# Pairing a minibinder with a strand of a Nocardia protein

A tyrosine sits midway along one strand of our target, with a phenylalanine two places on and charged residues to either side. The target is a glyoxalase/bleomycin resistance/dioxygenase family protein from Nocardia, and the binder has 63 residues. All structures and binding outcomes here are computed, not measured.

Target: MPGPRFAFTKLLVNDLPAQFDFYSKVFGRVERTRYEFDDRRDPLAEIIMTSPDGTEQSLVLLHYKNRPAPAPGSAVIGFEVHGLDDIVRRAEQAGATVTEPPTTMTEIGIRVAFVADPEGHVLELFERL

Starting binder: QLEDGVRIRVYRDAQGRRILSVSDLEGRLMARFVVINDDTLEEIENNGYEVDIDFLLEVLRRQ

Folding the sequences together gives this model.
């Protein structure tokens, strides 16, 4: 009997199209599916994003249509990247704020940066050396 | 278990009927159903969608 599997994370967002555009442009996320539930007490829309090959766990963008998203920053979302300096530049050009510039952590063999997406969600970007 | 490559919308139409629509990722309509109750969908338009009733009912339960 398989044990529990970690399946997805949902980011609560205010501007669903703009946020999808950001993750698509910067991190190559692709739309796996989309739901729009208008006939409910709290109408919502969400985009299920995944890697281009479909093998990674989903990162979901969730928008409740009639209320603002809660303040971001309670969670940190990590992306392993190649070419950290280029990805950070691309994120900033797409509307992110660089909160901690690329730093080399030699003792553990990584480079790391932190950016906030256009709505303030915290992203930790790292590259293995 | 998850159906890839579709967009699902649940809404009420102008007549007050509860509608479940299925579109492709380009937004082209593939099928529409009237939600009669939690276990029953009535197909009202189908443009070549292979119906997976269990999946659609599961989507309704997510609400």
């Amino acid at each position: 009997m398989p044990g529990p599997r970690f399946a997805f994370t949902k980011l609560l967002v205010n501007d669903l199209p703009a946020q999808f555009d950001f993750y698509s442009k910067v991190f190559g996320r692709v739309e796996r599916t989309r739901y729009e539930f208008d006939d409910r007490r709290d109408p919502l829309a969400e985009i299920i994003m995944t890697s281009p090959d479909g093998t990674e766990q989903s990162l979901v963008l969730l928008h409740y249509k009639n209320r603002p998203a809660p303040a971001p920053g309670s969670a940190v979302i990590g992306f392993e990247v190649h070419g950290l300096d280029d990805i950070v530049r691309r994120a900033e050009q797409a509307g992110a704020t660089v909160t901690e510039p690329p730093t080399t952590m030699t003792e553990i063999g990584i480079r790391v940066a932190f950016v906030a997406d256009p709505e303030g969600h915290v992203l930790e970007l790292f590259e293995r050396l | 278990q998850l159906e890839d490559g579709v967009r699902i919308r649940v809404y009420r139409d102008a007549q007050g009927r509860r509608i479940l629509s299925v579109s492709d990722l380009e937004g082209r309509l593939m099928a529409r159903f009237v939600v009669i109750n939690d276990d029953t969908l009535e197909e009202i338009e189908n443009n070549g969608y292979e119906v997976d009733i269990d999946f659609l009912l599961e989507v309704l339960r997510r609400q």

The binder's first strand pairs backbone to backbone with target residues R32 to D39, while its helix rests on the target's Y35 and F37. Each step makes substitutions in the reference, the best binder so far.

## Step 1

If we introduce V to L at position 6 and L to I at position 41, should we expect the binder to improve?

Result: No, expect no meaningful change. Position 6 keeps its backbone pairing with target R34, which needs no particular side chain. Position 41, in the fourth strand, has no lasting target contact either way. Neither substitution is kept.

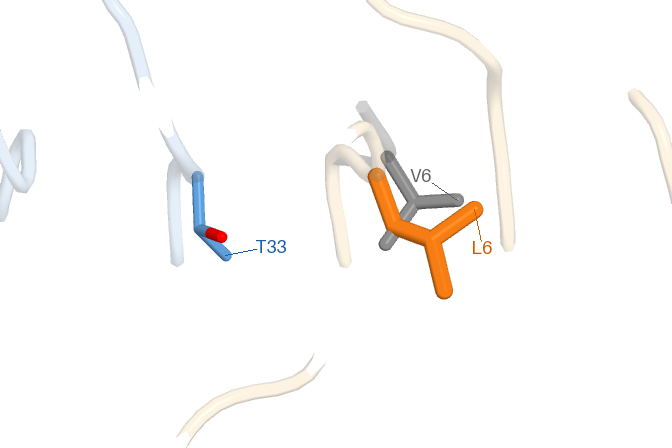
V to L at position 6 near target T33, with the old side chain gray, the new one orange and the target blue. Throughout, dashed lines are the polar contacts of just the one model drawn; the text counts only contacts that most of the models share.

## Step 2

Up, down or flat: what do D to E at position 4, R to Q at position 9 and Y to F at position 11 do to predicted binding?

Result: Down. The variant cannot be placed reliably. In the reference, binder D4 and R9 form salt bridges with target R32 and D38, while binder Y11 only grazes the site. Neutral glutamine cannot replace R9's charge, which may contribute.

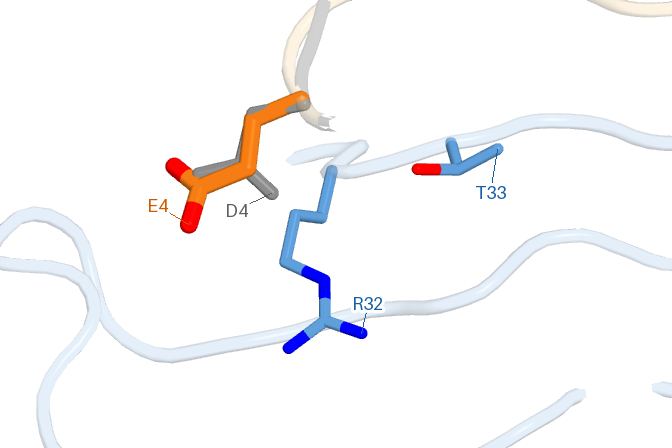
D to E at position 4, with target R32 and T33.

## Step 3

Would E to S at position 3, V to K at position 6 and L to R at position 25 tighten or loosen the modelled grip?

Result: Tighten it greatly. Where E3 hardly reached target T33, the small, polar S3 packs against it and hydrogen bonds through backbone and side chain. Binder R25, in a loop, trades leucine's packing on target E31 for a hydrogen bond to its backbone. Binder K6 keeps the strand pairing. The credit cannot be divided, and all three enter the reference.

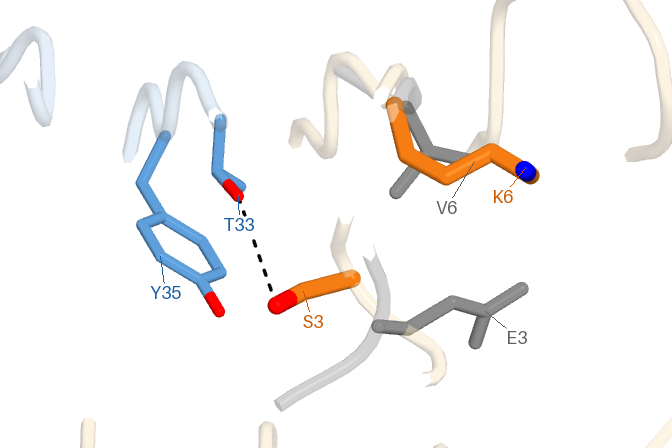
V to K at position 6 and E to S at position 3, with target T33 and Y35.

## Step 4

Do D to K at position 4 and Q to F at position 63 leave the predicted affinity intact?

Result: No, it drops sharply. The terminal F63 extends glutamine's contact with target F37 to Y35, R40, L44 and E46. But binder K4 loses the salt bridge and packing with target R32, plausibly through charge repulsion, and binder V10 loses its backbone bond to target D39.

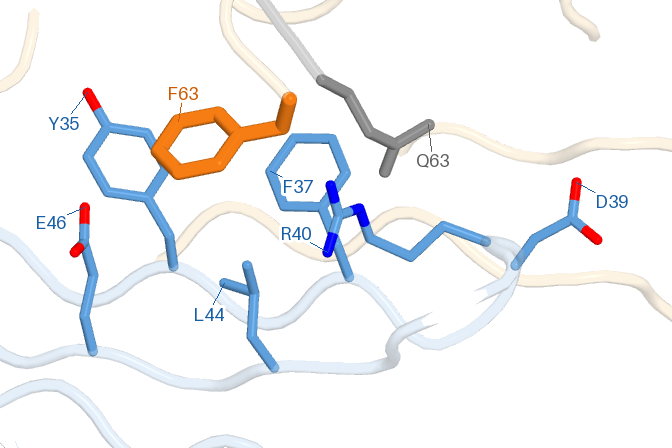
Q to F at position 63, with target Y35, F37, D39, R40, L44 and E46.

## Step 5

How do S to K at position 3, I to A at position 8 and R to E at position 12 change predicted binding?

Result: They erode it severely, and no dependable pose emerges. Alanine offers little to replace binder I8's packing on target Y35. Glutamate puts a negative charge where binder R12 paired with target D39, and the serine that bonded to target T33 is gone. Any of these could matter.

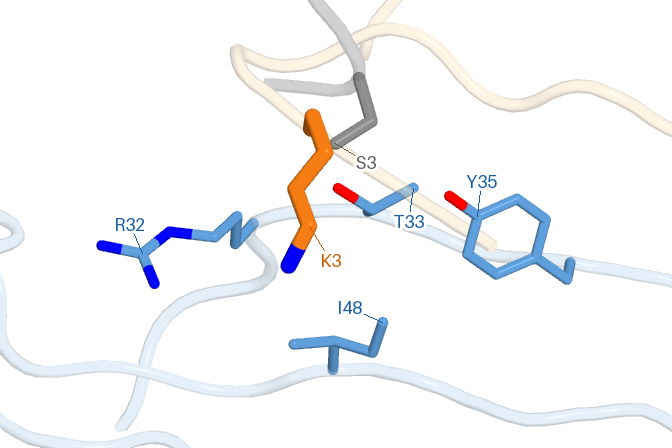
S to K at position 3, laid onto the earlier design's pose, with target R32, T33, Y35 and I48.

## Step 6

With K to H at position 6, I to Y at position 8 and R to H at position 25, should we expect improvement?

Result: No, expect a large decline. Binder Y8 still packs on target Y35, H25 bonds to target E31, and R62 gains packing on the target's aromatic pair. However, H6 bonds to target T33 instead of R34, and binder S3 and D4 each lose contact. The start of the strand pairing seems disturbed.

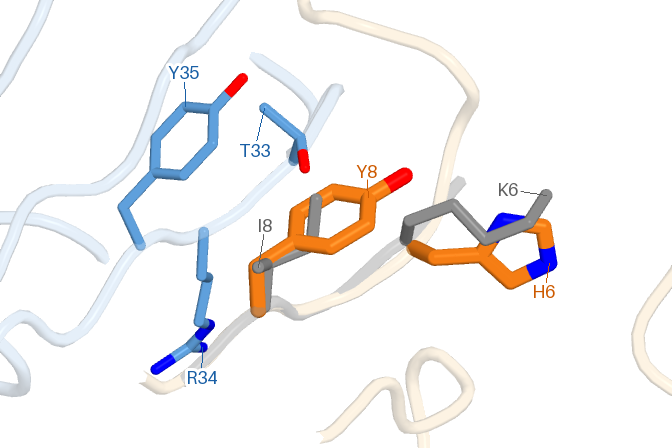
I to Y at position 8 and K to H at position 6, with target T33, R34 and Y35.

## Step 7

Is predicted binding up, down or flat with I to H at position 8 and V to Y at position 59?

Result: Far down, with the binder's placement uncertain. Both original side chains pack on target Y35, and binder V59 also meets target F37 from the helix. Larger, more polar rings may fit this hydrophobic patch poorly.

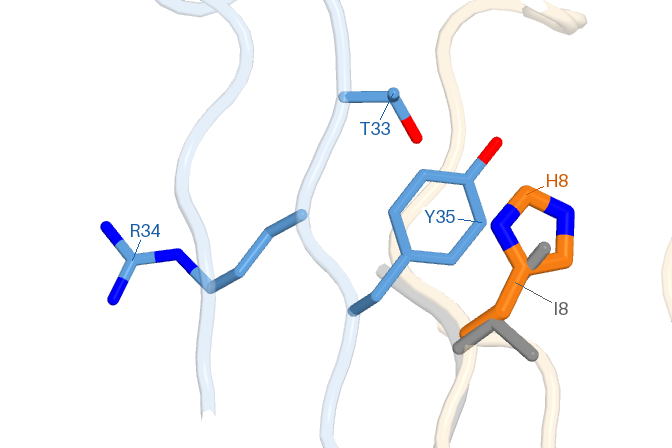
I to H at position 8, with target T33, R34 and Y35.

## Step 8

Would D to V at position 4, R to L at position 7 and V to P at position 10 tighten or loosen the modelled grip?

Result: Loosen it greatly, leaving no trustworthy pose. The first two remove charges that paired with target R32 and E31. Proline lacks the backbone NH used in strand pairing, a likely problem where binder V10 bonded to target E36, D38 and D39.

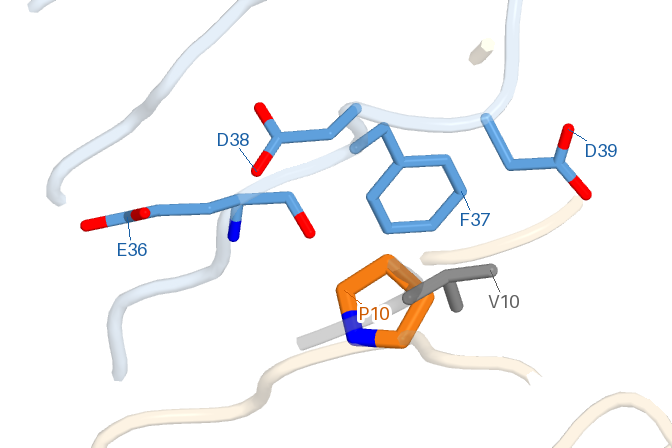
V to P at position 10, with target E36, F37, D38 and D39.

## Step 9

Does predicted affinity survive D to N at position 4 and Y to H at position 11?

Result: No, it falls steeply. Binder N4 still packs on target R32 but cannot form the salt bridge, and neighbouring S3 loses some of its hold on target T33. Position 11 remains peripheral, so the missing charge is the likelier cause.

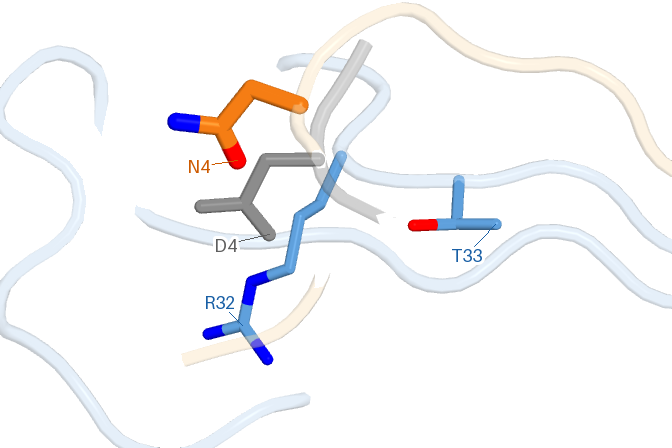
D to N at position 4, with target R32 and T33.

## Step 10

How do I to L at position 8 and R to K at position 18 change predicted binding?

Result: They boost it. Binder L8 preserves the strand pairing and packing on target Y35, and K18, in the second strand, preserves the salt bridge with target D39. Binder R62 now packs on target Y35 and F37, though near the like-charged target K10, while binder S3 loses its side-chain hydrogen bond. The new packing may help, but it also appears in step 6, so it is not sufficient. Both substitutions join the reference.

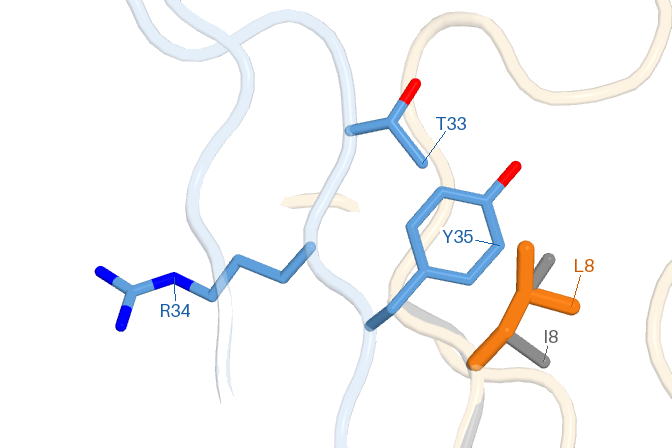
I to L at position 8, with target T33, R34 and Y35.

## Step 11

If we introduce S to R at position 3 and R to P at position 25, should we expect improvement?

Result: No, expect a decline. Binder R3 keeps the backbone bond to target T33 but not serine's packing. P25 gives up arginine's hydrogen bond and packing with target E31. Both loops thus hold this end of the site less closely.

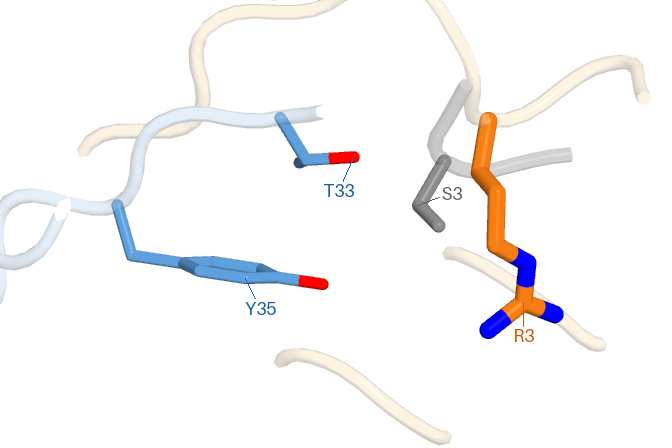
S to R at position 3, with target T33 and Y35.

## Step 12

Up, down or flat: where does predicted binding go with S to E at position 3, L to I at position 8 and K to R at position 18?

Result: Down. All three positions keep their contacts, but binder R62 leaves target Y35 and F37. This fits the undoing of step 10, although position 3 may contribute.

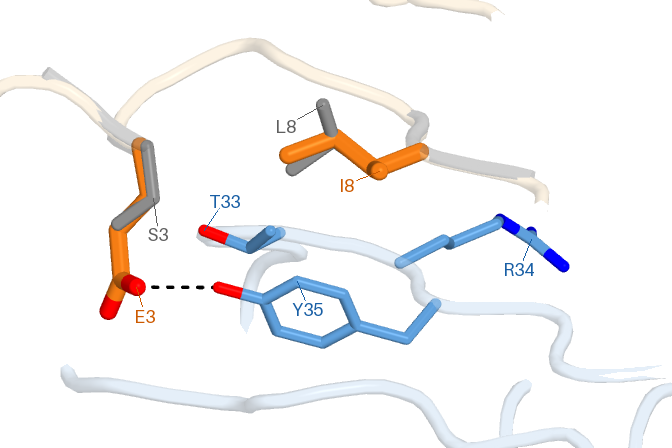
L to I at position 8 and S to E at position 3, with target T33, R34 and Y35.

## Step 13

Would L to V at position 8 and R to Y at position 25 tighten or loosen the modelled grip?

Result: Loosen it considerably. Both new residues retain the old contacts, with target Y35 and E31 respectively, so the damage appears indirect. Binder L2 now touches target R32, while binder D4 loses its packing and salt bridge there and S3 loses its backbone bond to target T33.

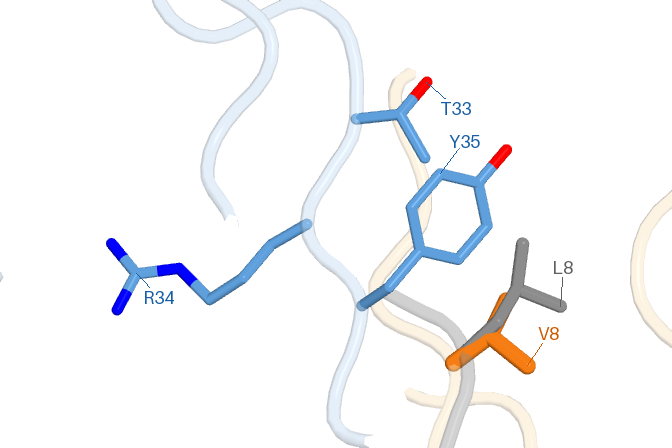
L to V at position 8, with target T33, R34 and Y35.

## Step 14

Do R to M at position 9 and R to K at position 12 leave the predicted affinity intact?

Result: No, it drops sharply, although binder S3 regains a hydrogen bond. Binder M9 packs on target E36 but forfeits the salt bridge with D38. Binder K12 keeps its salt bridge with target D39 but loses the packing. This acidic stretch seems to suit arginine's charge and reach.

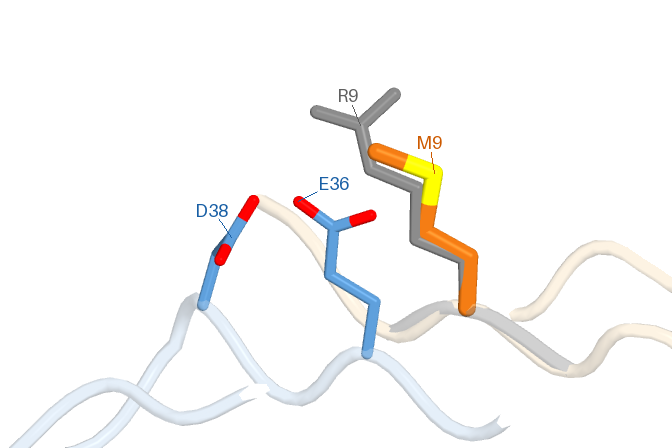
R to M at position 9, with target E36 and D38.

## Step 15

How do S to N at position 3, L to V at position 8 and V to E at position 10 change predicted binding?

Result: They erode it badly. Binder E10 finds hydrogen bonds to the target's loop backbone, but loses strand pairing with target D39 and sits near its negative charge, probably a poor trade. Binder V8 keeps its contacts, while N3 and D4 stop packing on target T33 and R32.

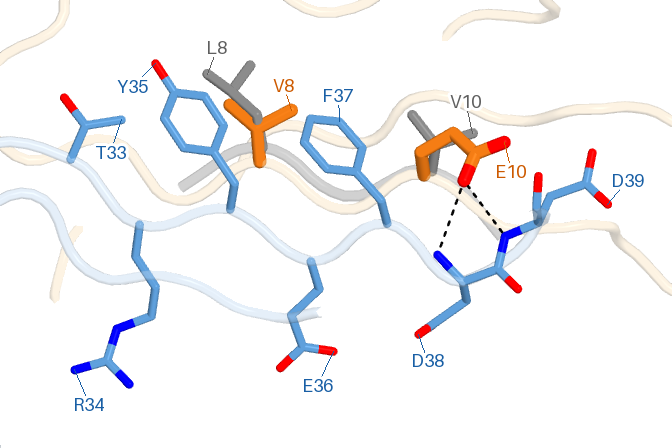
V to E at position 10 and L to V at position 8, with target T33 through D39.

## Step 16

With R to N at position 9 and Q to Y at position 63, should we expect improvement?

Result: No, expect a large decline. Binder Y63 adds packing on target L44 and E46 and hydrogen bonds to target R40 and E46. Binder N9, however, loses the salt bridge with target D38. Every variant lacking R9 fares worse, though none changes it alone.

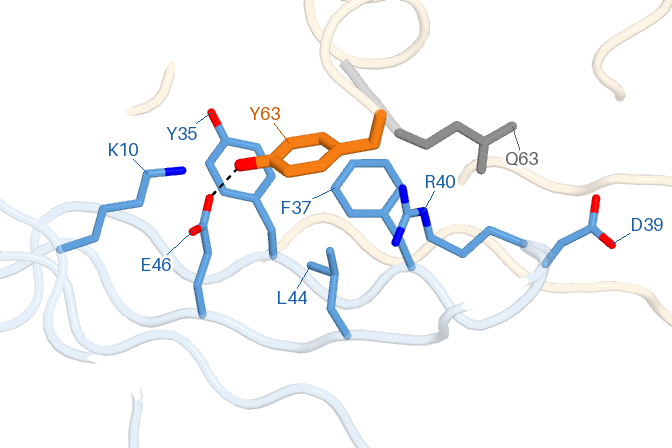
Q to Y at position 63, with target K10, Y35, F37, D39, R40, L44 and E46.

## Step 17

Is predicted binding up, down or flat with L to I at position 8, K to R at position 18 and V to A at position 59?

Result: Far down. Positions 8 and 18 keep their contacts, but the smaller A59 reaches only target Y35, losing F37, and binder D4 stops packing on target R32. Undoing step 10 should cost something by itself, and the shortened helix side chain probably adds to that.

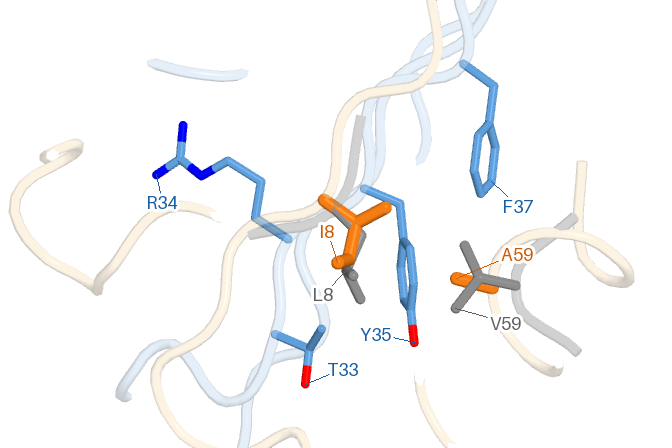
L to I at position 8 and V to A at position 59, with target T33, R34, Y35 and F37.

## What this target wants

The best design is the reference from step 10, carrying S3, K6, L8, K18 and R25. It is predicted to bind far better than the start, with a confidently modelled interface.

Final binder: QLSDGKRLRVYRDAQGRKILSVSDREGRLMARFVVINDDTLEEIENNGYEVDIDFLLEVLRRQ

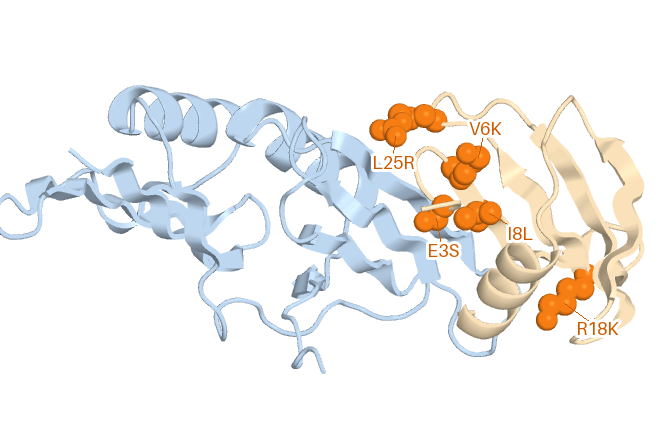
The whole final complex, with the target pale blue, the binder pale orange and side chains that differ from the start as orange spheres.

Since substitutions always come in groups, individual preferences are inferences. The predictions favor unbroken backbone pairing through binder positions 5, 6, 8 and 10. Against target Y35 and F37, they favor medium aliphatic side chains, L8, V10 and V59, with binder R62 alongside.

Around that core, they favor complementary charges: binder D4 for target R32, R7 for E31, R9 for D38, and R12 and K18 for D39. In the loops, the preferred combination puts a small polar residue at position 3, by target T33, and arginine at position 25, by target E31.

The predictions argue against neutralizing or reversing those charges, proline or glutamate at position 10, and rings or smaller side chains at positions 8 and 59. Extra aromatic contacts at position 63 do not rescue either variant that also gives up a salt bridge.